Designing a minibinder for a DNA-binding helix-turn-helix protein

Target, a DNA-binding helix-turn-helix protein (possibly one domain of it): MKKEEKDYKTRRGWTLEEIATLSELKANGVRIVEIAERLNRNNSSIFKKIGNMGADLYDSDTWKNYASQGSPWKKTELRLVKEIMKNGGFKEAALRVPHSPGSIQTKLFRMGKDFFDESTWDKYAID

Starting binder: MSYLERLEALLKRLKKAMKRAKKKGIELPPIYNFLAGSLEFKIEELKANPSLADSEEEQKLVQRIIDMTEEYIAKLEAQI

The two are predicted to dock like this:
């Protein structure tokens, strides 16, 4: 009987990245059982989240209202890092945004190729 | 091989491939500078604080860096 946000997969809060993944998979018709496996969550957790979000699941402007953890990144911060990395090194980028160097590196490598495609950024950052 | 040794080997391989591509006049997408800079930063960080390599969270991040770097090195080497 532990608090939901700790080690329980069904009780942890949702990240923006998880919501974005849920939205994409649901829109592509992926079965709930498979979505649950990919997100490492119970089927009931997926079903409940879909129900709670309703149409907002397909409106990325609303997703921050359904995420419970982590400081959000701003798209302006991502643009600054992207521009600095083109012309300078990672050290300079790490000095220019209000995120720790470890947090920046974790974020960028979670984004992978999406870091270079701003059309994907609604699932990673707010305006 | 330690994570530090793996990262150092990858950085060497990446820089060699980038140098060869530039000699052939191939324009490198920005991701290659991103990868090189990320490797350099992580190498410096692990040298300054070796106990970071004991963390499962750090190990997962380093493995992501390795995997992405190997993918892009292979793509570049196929062109040169």

The target site is mostly helical, with nonpolar M85, F90, L108, F109 and F116 alongside polar Q105 and positively charged K91, R110 and K113. The 80-residue binder meets it with helices 2 and 4. Every residue named here with a number above 80 belongs to the target, and the rest belong to the binder.

Nothing here is measured: all structures and outcomes are predictions. Each step makes one or two substitutions in the template, the best design so far, and is compared with it.

1. Q: What comes of F to D at position 41 together with R to F at position 64? A: The design ranks worse. In the template, F41 on helix 2 rests against target F90, P101 and Q105, while R64 on helix 4 lies near the like-charged R110. The variant cannot be placed reliably. Losing the ring at 41 may outweigh any relief of repulsion, but the two effects are not separated.

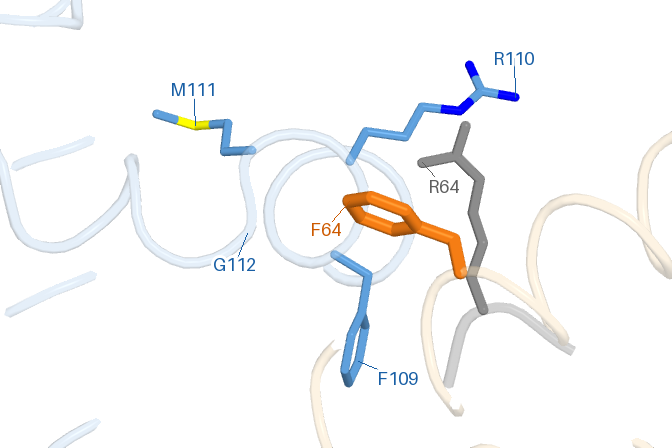
R to F at position 64 near target F109 and R110, with the old side chain gray, the new one orange and target residues blue. Here and below, any dashes link polar atoms that lie close in one sampled model; the text goes by what most predictions agree on, which may be fewer bonds.

2. Q: How does L to W at position 61 fare? A: Predicted binding is weaker. L61, on helix 4, only grazes target Q105, T106 and F109. The bulkier tryptophan may not fit there, though the modelled complex is too uncertain to confirm this.

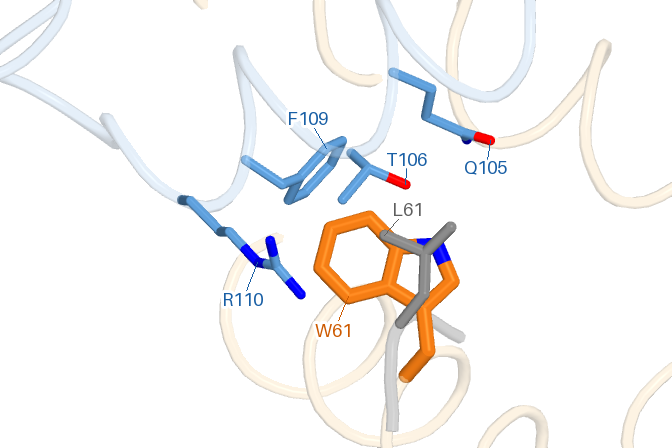
L to W at position 61, beside target Q105, T106 and F109.

3. Q: What does F to I at position 41 do? A: Predicted affinity decreases, and no dependable binding arrangement emerges. Isoleucine is still nonpolar, which suggests that target F90, P101 and Q105 favor the reach and flat face of an aromatic ring.

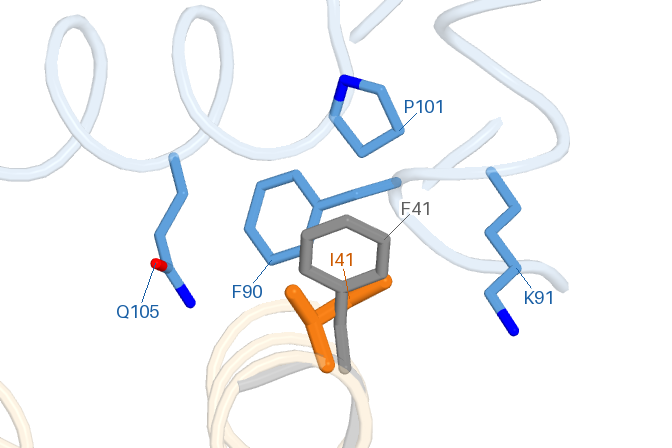
F to I at position 41, with target F90, P101 and Q105.

4. Q: What about M to H at position 68? A: It ranks worse, and its placement is uncertain. M68, on helix 4, lies against target F109 and G112. A flexible, nonpolar chain probably follows that surface more closely than a polar ring can.

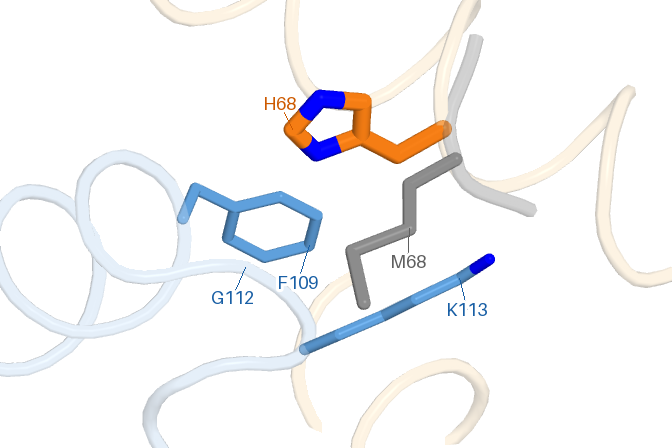
M to H at position 68, near target F109, G112 and K113.

5. Q: What follows from G to A at position 37? A: The design ranks far better and becomes the template. G37, on helix 2, skims target F90, whereas A37 also brushes M85, G88 and G89. Binder N33 gains hydrogen bonds to the backbone of M85 and K86, and F34 now meets F90. The methyl group makes little contact itself, so it may act by steadying the helix and adjusting how it sits.

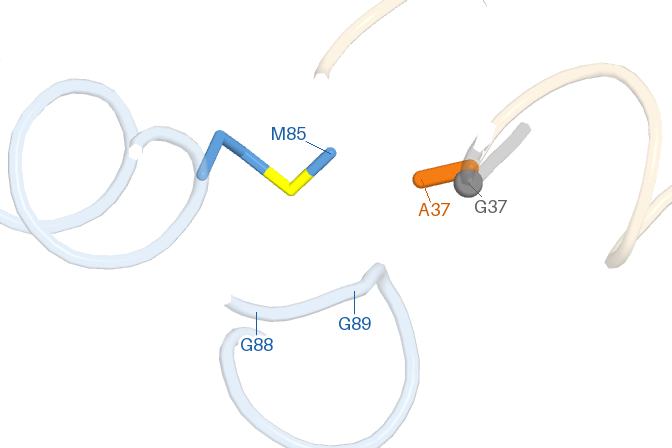
G to A at position 37, beside target M85, G88 and G89.

6. Q: What happens with F to S at position 34 plus E to R at position 44? A: Predicted affinity decreases sharply, leaving no trustworthy model of the complex. On helix 2, F34 nestles among target F90, L108, F109 and F116, and E44 forms a salt bridge with K91. Serine gives up nonpolar bulk and arginine reverses the charge, so either could be responsible.

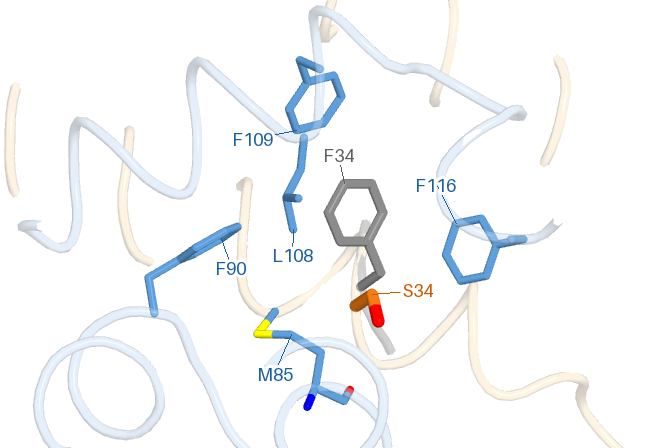
F to S at position 34, overlaid on the earlier design's pose, among target F90, L108, F109 and F116.

7. Q: How does S to G at position 38 turn out? A: Predicted binding is stronger, and the substitution is kept. This helix 2 position retains its backbone hydrogen bond with target Q105 but stops pressing on F90 and F109. Binder L61 shifts from F109 to T106, and R64 gains a hydrogen bond to the R110 backbone. Removing the side chain may let both helices settle differently.

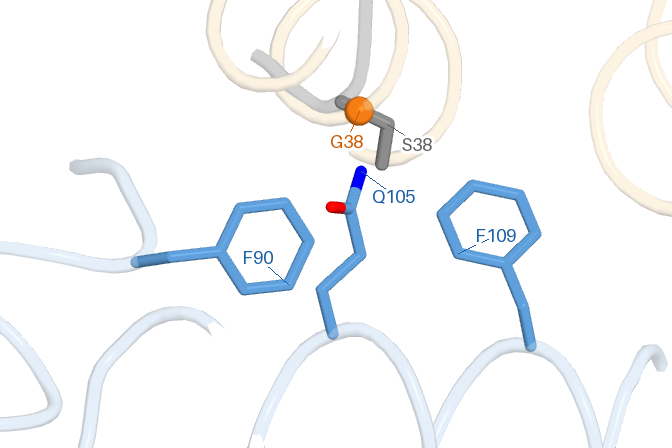
S to G at position 38, with target F90, Q105 and F109.

8. Q: What is the effect of F to T at position 41? A: The variant ranks far worse. F41 spans target F90, K91, P101, G102 and Q105, while threonine reaches only F90 and Q105. The E44 salt bridge to K91 and the R64 hydrogen bond to the F109 backbone also disappear, suggesting that the ring helps position the wider interface.

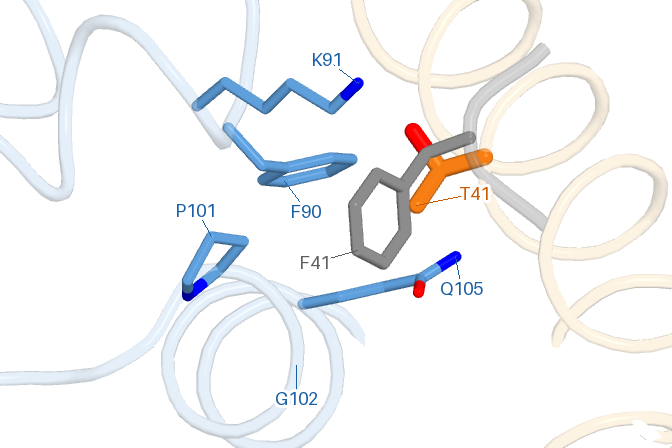
F to T at position 41, facing target F90, K91, P101 and Q105.

9. Q: What does I to L at position 65 bring? A: Predicted binding is much weaker, with no reliable placement. I65, on helix 4, leans on target F109. Leucine has the same size and similar chemistry, so branching may matter, but the contacts do not explain so large a drop.

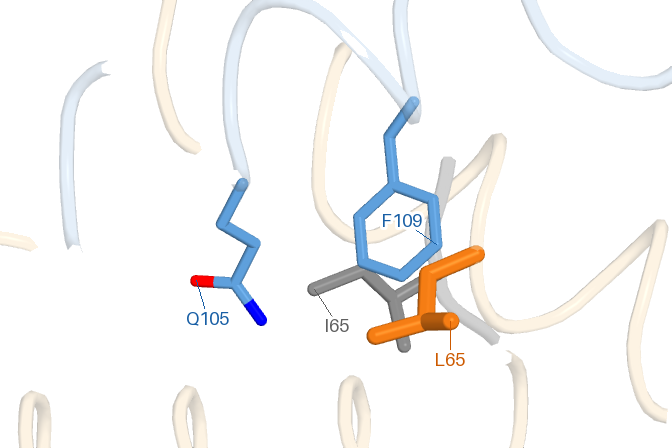
I to L at position 65, near target Q105 and F109.

10. Q: How do A to Y at position 37 and F to S at position 41 fare together? A: They rank far worse, and the binder's position is unresolved. Tyrosine may crowd the target's G88 and G89 loop, which alanine just brushes, while serine probably cannot cover the patch under F41. Their shares are unknown.

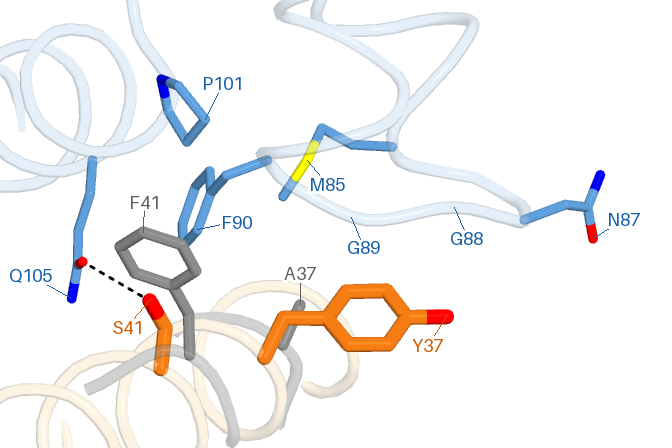
A to Y at position 37 and F to S at position 41, with target G88, G89, F90 and P101.

11. Q: What about A to L at position 37 with G to N at position 38? A: Predicted affinity decreases greatly, and the new contacts cannot be trusted. A37 sits by target M85 and F90, and G38 makes a backbone hydrogen bond with Q105. Enlarging either could hold helix 2 away from the target.

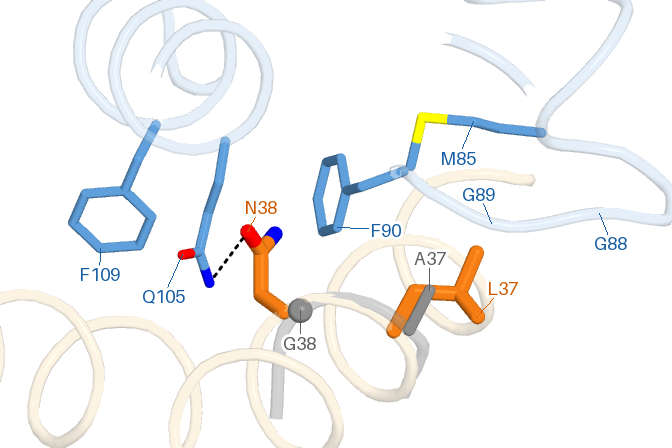
A to L at position 37 and G to N at position 38, near target M85, F90 and Q105.

12. Q: What results from A to E at position 37 and I to N at position 65? A: The pair ranks far worse, without a clear docking arrangement. Both substitutions put polar groups near aromatic rings, target F90 and F109 respectively. Shedding water there is probably costly, though neither change is tested alone.

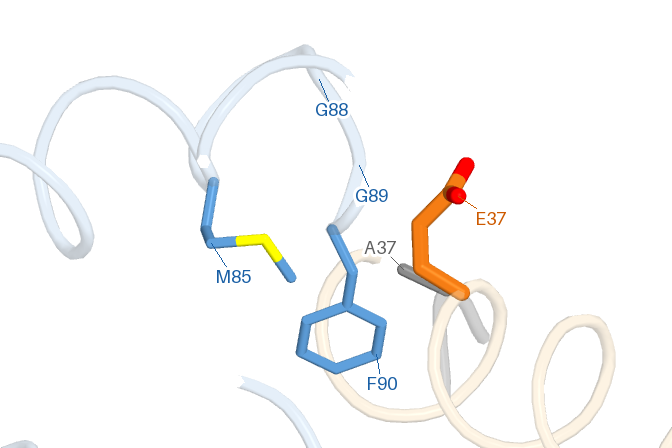
A to E at position 37, beside target M85, G88, G89 and F90.

13. Q: What comes of F to Y at position 41 with R to I at position 64? A: Predicted affinity increases, and both enter the template. Y41 keeps the ring's contacts with target F90, K91, P101 and G102, though not Q105. Position 64 trades hydrogen bonds to the F109 and R110 backbone for packing against F109, and binder N33 gains contact with K86. Removing a positive charge near R110 may help, but neither substitution can take sole credit.

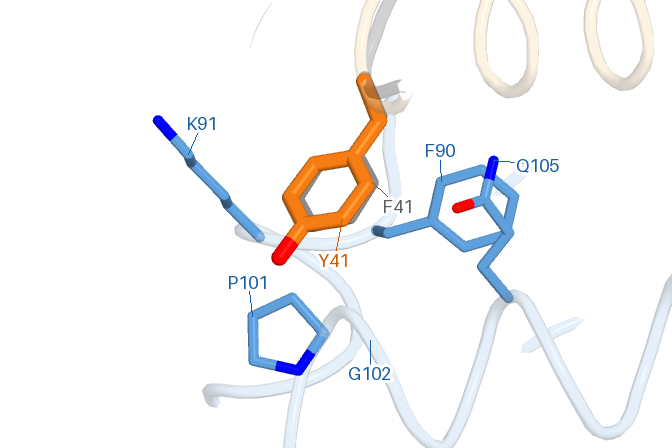
F to Y at position 41, with target F90, K91, P101 and G102.

14. Q: How does F to E at position 34 turn out? A: Predicted binding is far weaker, and the complex is no longer modelled with confidence. F34 sits among target F90, L108, F109 and F116, a nonpolar cluster likely to be a poor home for a carboxylate.

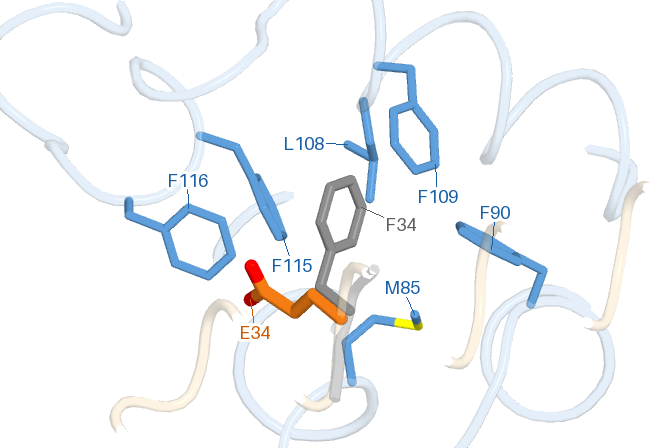
F to E at position 34, superposed on the earlier design's pose, among target F90, L108, F109 and F116.

15. Q: What does A to G at position 37 do in this template? A: It ranks far worse. A37 by now rests on target F90, which glycine hardly reaches. Binder N33 loses its K86 contact and its hydrogen bonds to the M85 and G88 backbone, although Y41 picks up Q105. The methyl group again appears to help seat N33.

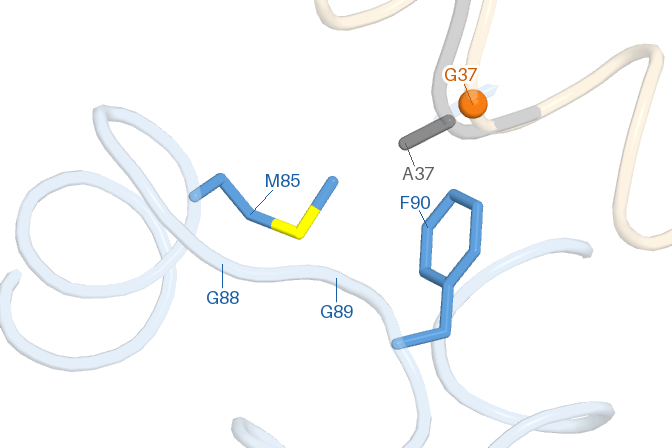
A to G at position 37, near target M85, G88, G89 and F90.

16. Q: What follows from I to K at position 31? A: Predicted affinity decreases. Either side chain at this helix 2 position touches target F116, and binder M68 gains a contact with that ring, so the contacts do not explain the result. A charge beside nonpolar surface may be the cost.

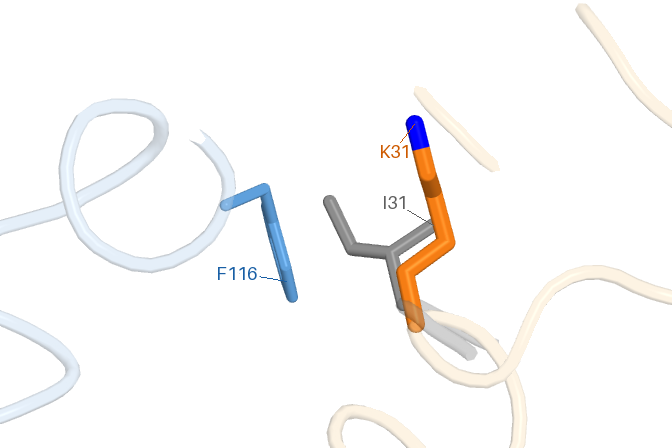
I to K at position 31, beside target F116.

17. Q: How does A to M at position 37 fare? A: The design ranks worse. Methionine lies against target M85 instead of F90. As with glycine, Y41 gains Q105 while N33 loses its hold on M85, K86 and G88, suggesting that both too much and too little bulk unsettle this region.

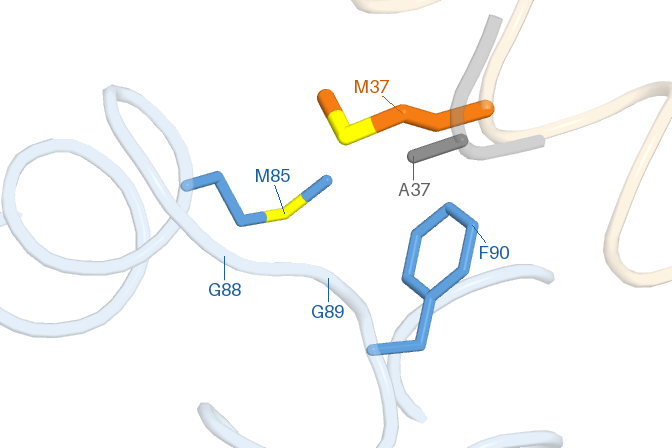
A to M at position 37, with target M85, G88, G89 and F90.

18. Q: What is the effect of Y to I at position 41? A: Predicted binding is much weaker, and the binder has no convincing placement. Y41 covers target F90, K91, P101 and G102, a patch apparently too broad for a short, branched side chain.

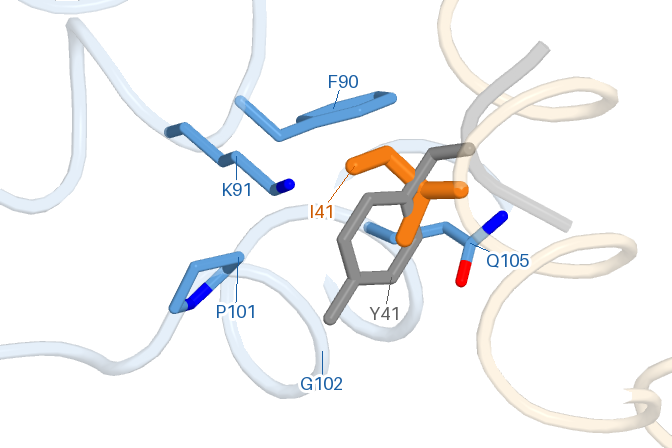
Y to I at position 41, facing target F90, K91, P101 and G102.

The best design overall comes from step 13: MSYLERLEALLKRLKKAMKRAKKKGIELPPIYNFLAAGLEYKIEELKANPSLADSEEEQKLVQIIIDMTEEYIAKLEAQI

It carries G to A at position 37, S to G at position 38, F to Y at position 41 and R to I at position 64. It ranks far better than the start, and its interface is predicted with confidence.

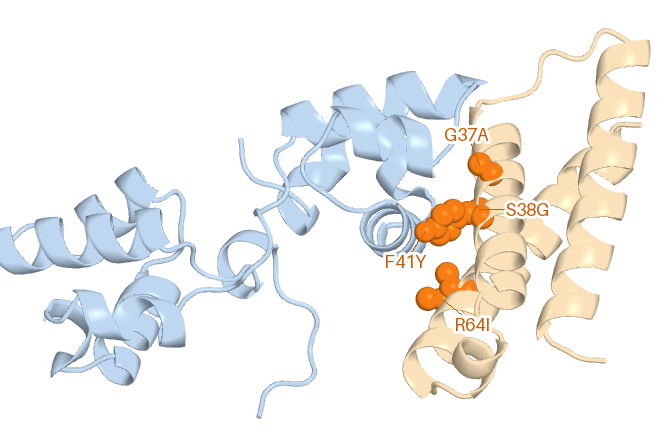
The final complex, with the target pale blue, the binder pale orange and side chains that differ from the start as orange spheres.

On helix 2, the predictions favor two aromatic residues with small ones between them. F34 occupies the target's cluster of F90, L108, F109 and F116, and F or Y at 41 covers the patch around F90 and P101. Glycine is preferred to serine at 38. Alanine suits 37, where it accompanies hydrogen bonds from N33 to the target backbone, and isoleucine suits 31, beside F116.

On helix 4, they favor nonpolar side chains: I64, I65 and M68 around target F109, and L61 against T106. The final model also pairs binder E44, E57 and E71 with target K91, R110 and K113, respectively, although no step isolates these salt bridges.

The predictions argue against nonaromatic residues at 34 or 41, glycine or large side chains at 37, lysine at 31, tryptophan at 61 and histidine at 68. Even leucine at 65 is disfavored, so this target appears to ask for a particular shape as well as nonpolar character.